# Design review: an antibody Fv against a Nudix hydrolase domain

The target was a Nudix hydrolase domain-containing protein from Betaproteobacteria, possibly a single domain of it.

Target sequence: MKKIPISIQVIIFCDDKNILLLQRKDNPNYWQSVTGSIEKDESPKECAGREVFEETGLIVNDYNFYSLNQRNQYQIYPEWKHRYDENVSTNIEHLFALQLPKKEHIIINPQEHVEYIWTDLEDAIKKVFSWTNRNALINFKKFYE

Starting Fv: VH: EVKLLESGPGLVAPSESLSITCTISGFSMKYSIVSWIRQPPGKGLEWLGVIWNNGNAFFNSLFKSRLSITRDNSKSQVFLEMDSLQTDDTAMYYCAKPYNREDKVYWGQGTSVTVSS VL: EIVMTQSPKFMSTSIGDRVNITCKATQNINDNLTWYQQKPGQSPQALIFLASERFTGVPARFTGSGSGTDFTLTINNVKSEDLADYFCLQSKSSPKTFGSGTKLEIK

A model of the two together, with the target as the first chain:
Amino acid sequence: MKKIPISIQVIIFCDDKNILLLQRKDNPNYWQSVTGSIEKDESPKECAGREVFEETGLIVNDYNFYSLNQRNQYQIYPEWKHRYDENVSTNIEHLFALQLPKKEHIIINPQEHVEYIWTDLEDAIKKVFSWTNRNALINFKKFYE
Amino acid sequence: EVKLLESGPGLVAPSESLSITCTISGFSMKYSIVSWIRQPPGKGLEWLGVIWNNGNAFFNSLFKSRLSITRDNSKSQVFLEMDSLQTDDTAMYYCAKPYNREDKVYWGQGTSVTVSS
Amino acid sequence: EIVMTQSPKFMSTSIGDRVNITCKATQNINDNLTWYQQKPGQSPQALIFLASERFTGVPARFTGSGSGTDFTLTINNVKSEDLADYFCLQSKSSPKTFGSGTKLEIK
């Protein structure tokens, strides 16, 4: 099944300004926010909620979950184009935030990640591996402060 | 109110199979991640495995060859099956699930399984 | 598999005392440690997650500390209802593994 070129990113943070980052299983040097591609007949918001649960065990409807009203559009790298239909060249990534009242109990899905950390926003900006994740955190910092 | 209740056979002969049912009430199975834990008499706790809402299960490697964890969301049930029981499989068997909204981990009361000839 | 070694195995104490229970991991688990209490005849109940974060309703006299491989559960001002077995659980790596347990008795 070919991937749909629409994805999501969720910045998960708590009231004491800590950001949740997940360590990738396939690249343990890589840390990230929750991300994933939409599935058939799924809205970006539904996808964001599903991916948060699948990667962390958090249920978004228990918390303050909202769109950042921002999107990243970028070209799909040549080495990944085989995952998409032939004429697909760009991906659109929708940004969301999940606000927690405190650090919550996290259940890592071992199929995707090996570890998680709670860290401050400045460290999170340095630690994430992708430019889209970093850019989202930088923009988030401007609104949060 | 969230409740978990284990139901099992009580007594099992050596080399036979065990089947335990965890019935969950007061919570949507769509958002349930359920773990199985056992406790031999007078001893500590042993983690057996976990099942995600979509049926993906992960097992303690010491038990992997003889464990199966499955679920039937329409019945609000999660199942533990274990093959080739021996006397040292005698234990209290628990299911447990976290629930962050209540800042709590729910445990069933446990079901006692004795493996004896 | 990460082995969790608890000490002491048994401890007898008096009401009002301070008690320390330790848990040592064979590998770095950062702060992915949960403390459980199991009173006689009851299912385990979670006290602390992320090594130091109390679950709601857990009395402040229970505190957790440590990171990496060495962890401590401290019970200040021990009360009669603290008679229980105490277990740590690491959740960094699958399979999750429990410590061997500490039985706390009240004189």

Residues are numbered sequentially along each chain shown, not by an antibody scheme. The site combined two stretches of the target. One ran from Phe53 to Tyr63, through helix and loop. The other ran from Lys102 to Trp118 and included the charged Lys103 and Glu104, the hydrophobic Ile107 and Pro110, and a strand bearing Glu115 and Tyr116.

All structures and outcomes here reflect a structure prediction model's reading of the interface, and none was measured.

## The charged edges at Glu115 and Asp62

The first mutant changed light-chain Lys92 to Asp. The lysine had rested against target Glu115 and formed a salt bridge with it. This was a far poorer predicted binder, and the starting design was retained. The model could not place the aspartate with confidence, but repulsion between neighbouring acids was a likely cause.

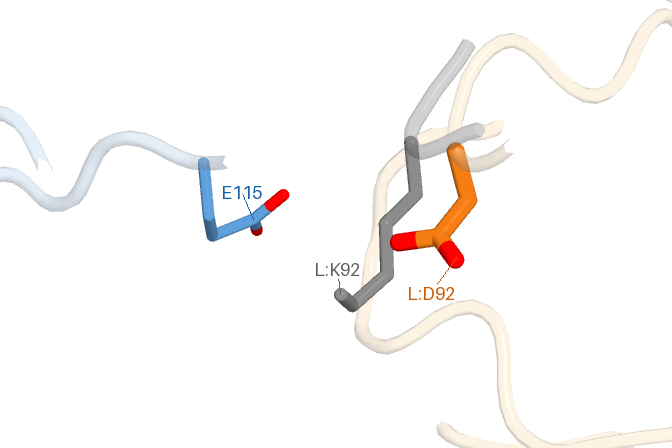
Light-chain Lys92 to Asp beside target Glu115, with the old side chain gray, the new one orange and the target blue. Each close-up shows one of several predicted models, with close polar atoms joined by dashes; the text counts only contacts that most of the models share.

Heavy-chain Arg101 to Lys altered a CDR-H3 residue that lay against target Asp62. The change was predicted to improve binding and was carried forward. Lysine kept that contact, while heavy-chain Asn100 reached target Leu58 and light-chain Glu53 formed a salt bridge with target Lys103. The slimmer cation may have let the loop settle differently, although its own contacts did not explain the gain.

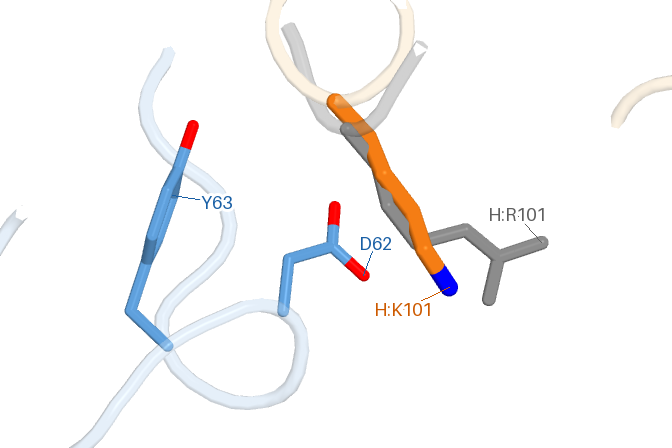
Heavy-chain Arg101 to Lys, with target Asp62 and Tyr63.

## The light chain, from the Lys103 loop to the strand

Light-chain Phe49 to Leu replaced a framework ring that covered target Lys103, Glu104 and His105. It was predicted to impair binding relative to the best design so far and was dropped. Leucine touched only His105, and light-chain Asn32 lost its hydrogen bond to target Glu115, among other shifts. A broad, flat ring probably spanned this loop better than a branched side chain could.

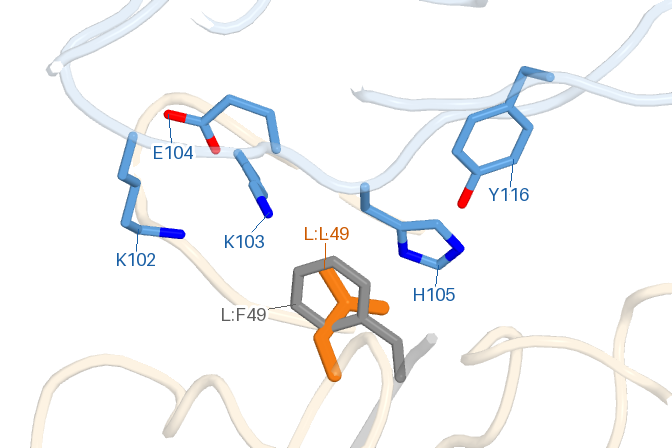
Light-chain Phe49 to Leu, with target Lys102 through His105 and Tyr116.

Next came light-chain Asn30 to Phe, at a CDR-L1 position that had hydrogen-bonded to target Glu115. The mutant was a poorer predicted binder and was set aside. The ring lay against Glu115, but the hydrogen bond was gone, as was the salt bridge from light-chain Lys92. Covering a carboxylate while removing its polar partners was probably costly.

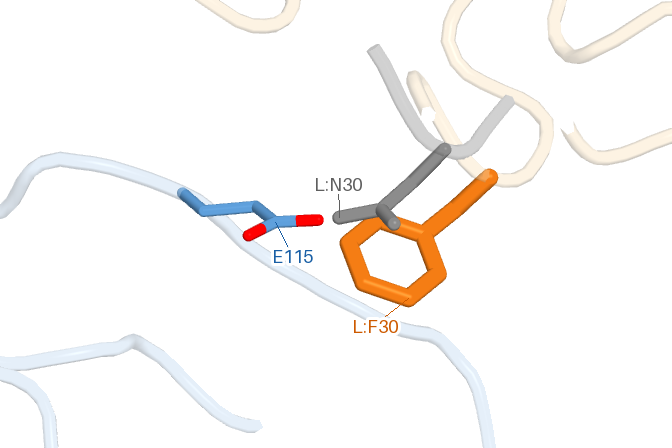
Light-chain Asn30 to Phe, with target Glu115.

Light-chain Asn32 to His changed another hydrogen-bond partner of target Glu115. It was predicted to be helpful and joined the best design so far. Histidine preserved that bond, packed against Glu115 and Tyr116, and hydrogen-bonded to the Tyr116 backbone. In this setting, the imidazole seemed to add contact surface without sacrificing polarity.

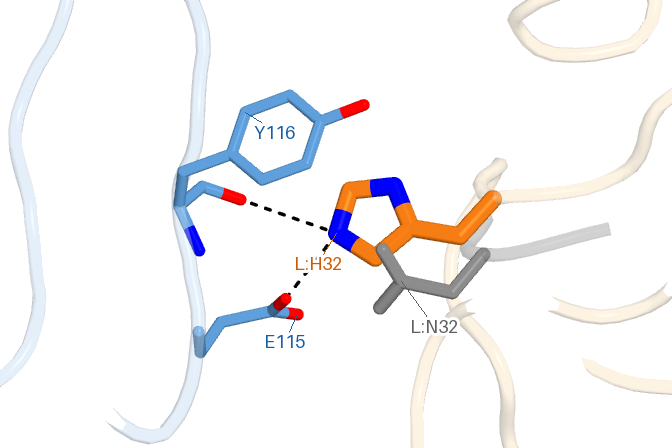
Light-chain Asn32 to His, with target Glu115 and Tyr116.

## The centre, around Ile107

Heavy-chain Trp52 to Thr acted on a CDR-H2 residue that hydrogen-bonded to the backbone of target Glu54 and contacted Glu54 and Ile107 through Pro110. The change was predicted to be very harmful and was discarded. Threonine made no lasting contact with the target. It was presumably too short to bridge the two stretches as the indole had.

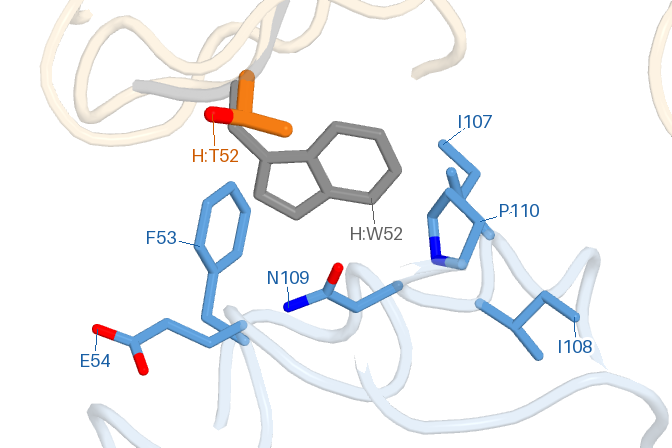
Heavy-chain Trp52 to Thr, with target Phe53, Glu54 and Ile107 through Pro110.

Heavy-chain Asn100 to Gln lengthened an amide that touched target Glu104 and hydrogen-bonded to the His105 backbone. This gave a better predicted binder, which became the best design so far. Glutamine kept those interactions, added a hydrogen bond to the target's Thr56 backbone, and lay against Gly57 and Leu58. Nearby, heavy-chain Lys101 gained a backbone hydrogen bond to target Tyr63. The extra methylene probably let the amide link both stretches of the site.

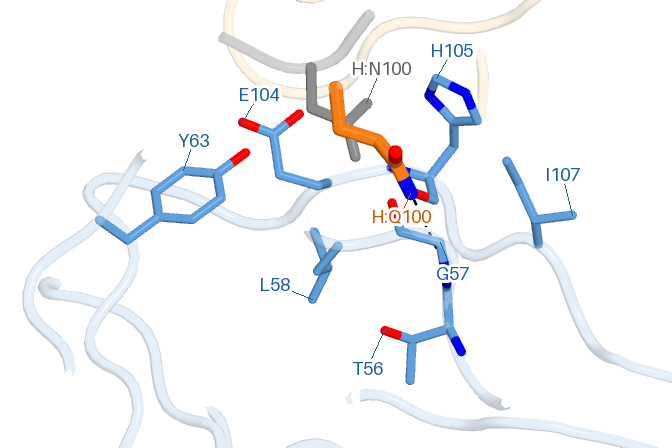
Heavy-chain Asn100 to Gln, with target Thr56 through Leu58, Tyr63, Glu104, His105 and Ile107.

## The rim at Lys103, Phe53 and Glu115

Light-chain Glu53 to Leu replaced the CDR-L2 acid that paired with target Lys103. It was predicted to be harmless but offered no gain, so glutamate stayed. Leucine leaned against the lysine instead, suggesting that nonpolar contact could stand in for the salt bridge.

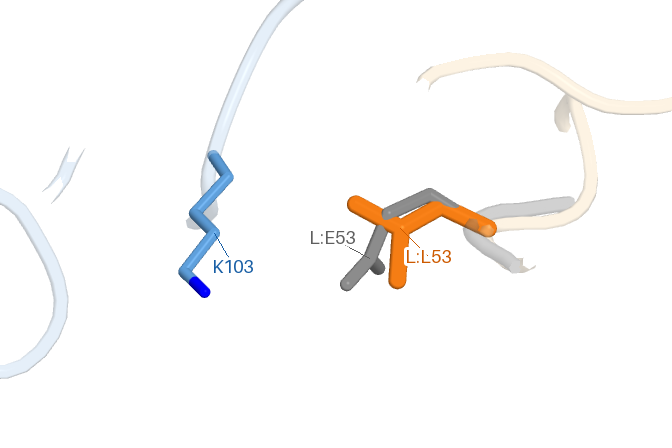
Light-chain Glu53 to Leu, with target Lys103.

Heavy-chain Ser32 to Tyr enlarged a CDR-H1 residue that only grazed target Phe53. The result was a much poorer predicted binder and was not kept. Tyrosine engaged Phe53 no more closely, while heavy-chain Trp52 picked up Phe53 but lost target Pro110 and its bond to the Glu54 backbone. The added bulk may have acted indirectly, by disturbing the tryptophan's fit.

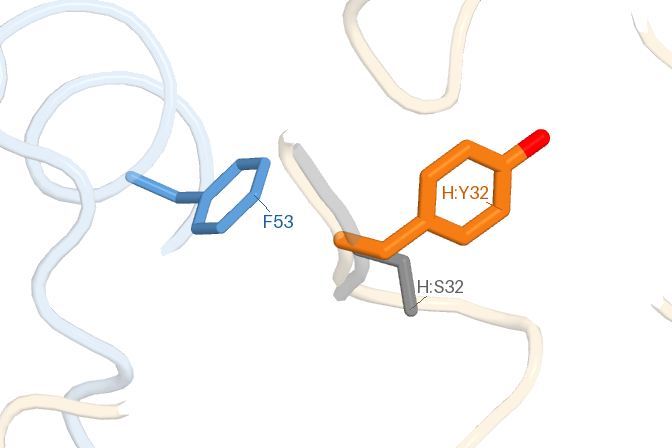
Heavy-chain Ser32 to Tyr, with target Phe53.

Light-chain His32 to Asn restored the original residue where histidine had packed against and hydrogen-bonded to target Glu115 and Tyr116. Predicted binding was about the same, and histidine remained. Asparagine held Glu115 but not Tyr116, heavy-chain Gln100 gained contact with target Ile107, and light-chain Asp31 came near the like-charged Glu115. Histidine's earlier advantage may have depended on context, mattering less once Gln100 was present.

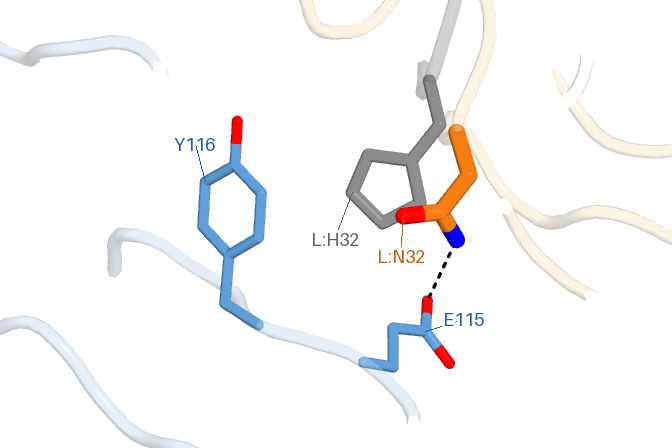
Light-chain His32 to Asn, with target Glu115 and Tyr116.

Light-chain Glu53 to Ile put a beta-branched residue in place of the salt-bridge partner of target Lys103. The change was predicted to be neutral and was not adopted. Like leucine, isoleucine rested on the lysine, again implying that the charge pair was dispensable.

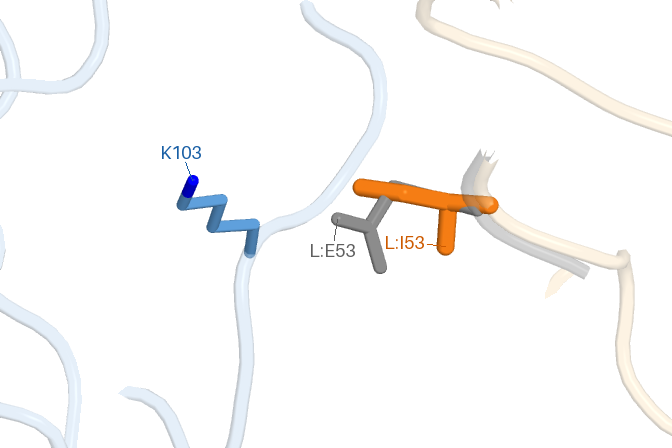
Light-chain Glu53 to Ile, with target Lys103.

## The heavy-chain flank near Ile59

Heavy-chain Phe27 to Trp enlarged a ring that sat against target Ile59. Predicted binding hardly moved, and phenylalanine was retained. Tryptophan touched the same residue, while elsewhere heavy-chain Gln100 reached target Ile107 and light-chain Phe49 and Glu53 let go of target Lys103. The larger ring apparently found nothing more to cover.

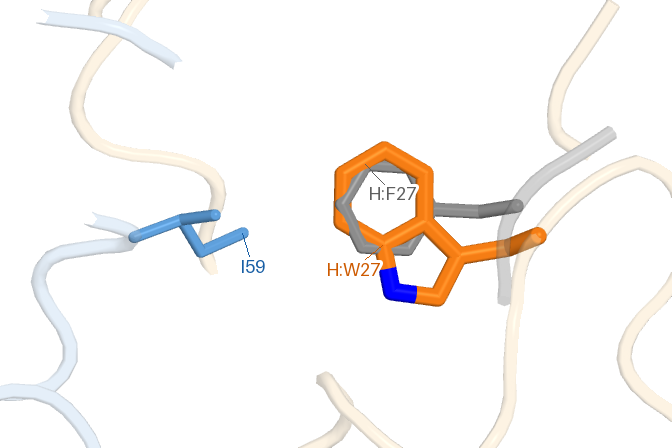
Heavy-chain Phe27 to Trp, with target Ile59.

Heavy-chain Lys30 to Ile removed a charge from a position in marginal contact with target Phe53. The mutant was neither a better nor a poorer predicted binder, so lysine stayed. Isoleucine also just brushed Phe53, probably from too far away for its chemistry to matter.

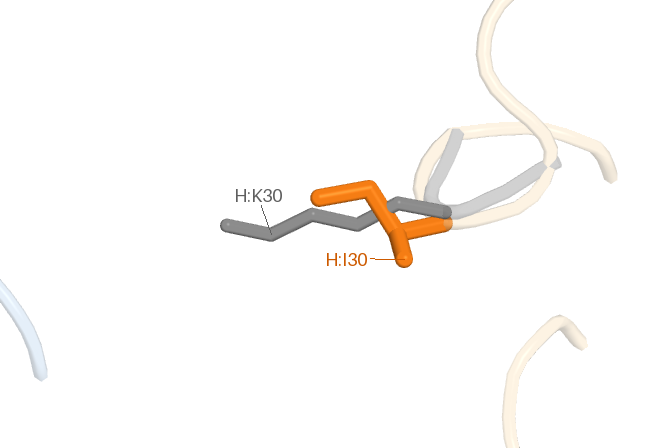
Heavy-chain Lys30 to Ile, with no target residue near enough to be drawn.

## The loop at Pro110 and Lys102

Heavy-chain Phe58 to Met exchanged a CDR-H2 ring lying on target Pro110 and Gln111 for a flexible chain. It was predicted to be harmful and was dropped. Methionine reached only Pro110. Heavy-chain Trp52 also lost target Ile108 and its Glu54 backbone bond, and heavy-chain Gln100 lost target Gly57. Aromatic rings stack well on proline, and this one may also have steadied the tryptophan.

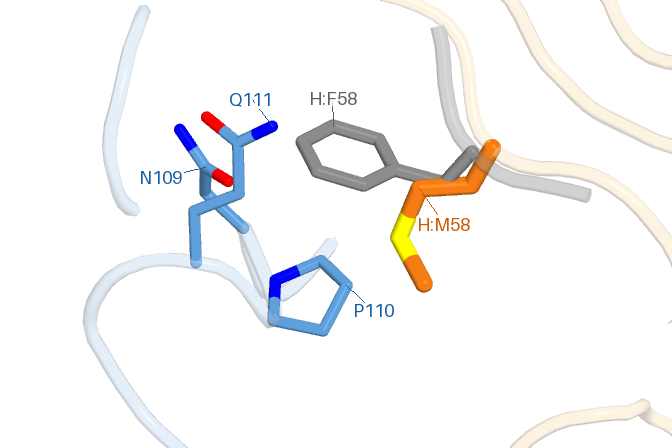
Heavy-chain Phe58 to Met, with target Asn109, Pro110 and Gln111.

Heavy-chain Asp103 to Asn neutralized a residue that formed a salt bridge with target Lys102 but sat close to the acidic Glu104. The change was predicted to make little difference, and aspartate remained. Asparagine scarcely met either target residue, and light-chain Phe49 and Glu53 lost target Lys103. Lost attraction and relieved repulsion may have roughly cancelled.

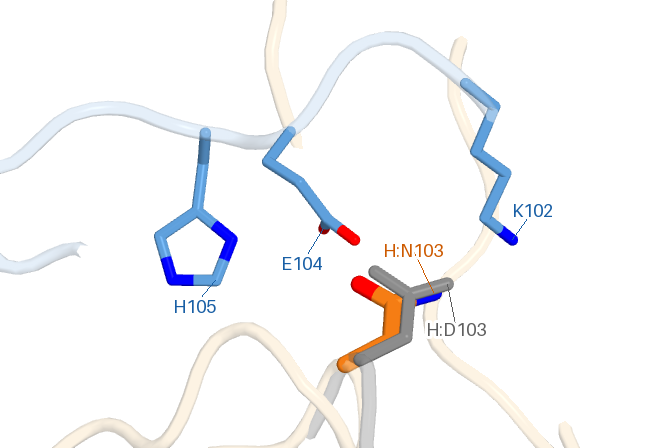
Heavy-chain Asp103 to Asn, with target Lys102, Glu104 and His105.

## The whole interface

The best design overall carried heavy-chain Asn100 to Gln, heavy-chain Arg101 to Lys and light-chain Asn32 to His. It was a far better predicted binder than the start, with a confidently modelled interface.

Final Fv: VH: EVKLLESGPGLVAPSESLSITCTISGFSMKYSIVSWIRQPPGKGLEWLGVIWNNGNAFFNSLFKSRLSITRDNSKSQVFLEMDSLQTDDTAMYYCAKPYQKEDKVYWGQGTSVTVSS VL: EIVMTQSPKFMSTSIGDRVNITCKATQNINDHLTWYQQKPGQSPQALIFLASERFTGVPARFTGSGSGTDFTLTINNVKSEDLADYFCLQSKSSPKTFGSGTKLEIK

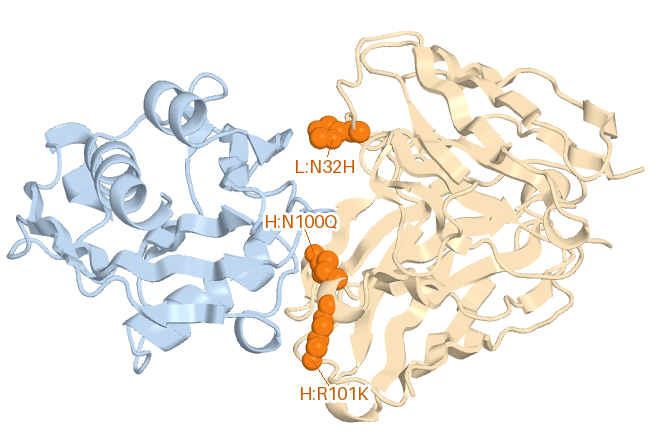
The final complex, with the target pale blue, the binder pale orange and side chains that differ from the start as orange spheres.

The predictions favored aromatic side chains along the target's Lys103 to Gln111 loop: heavy-chain Trp52 above all, with heavy-chain Phe58 and light-chain Phe49. In heavy-chain CDR-H3, they preferred glutamine at 100, long enough to reach backbone on both stretches, and lysine over arginine at 101. Around target Glu115, they favored polar or positive light-chain partners: Asn30, Lys92, and histidine or asparagine at 32.

Light-chain position 53 and heavy-chain positions 27, 30 and 103 tolerated the changes tried, without predicted benefit. The predictions argued against an acid at light-chain 92, a nonpolar ring at light-chain 30, a bulky residue at heavy-chain 32, and smaller, nonaromatic replacements for the rings along the loop.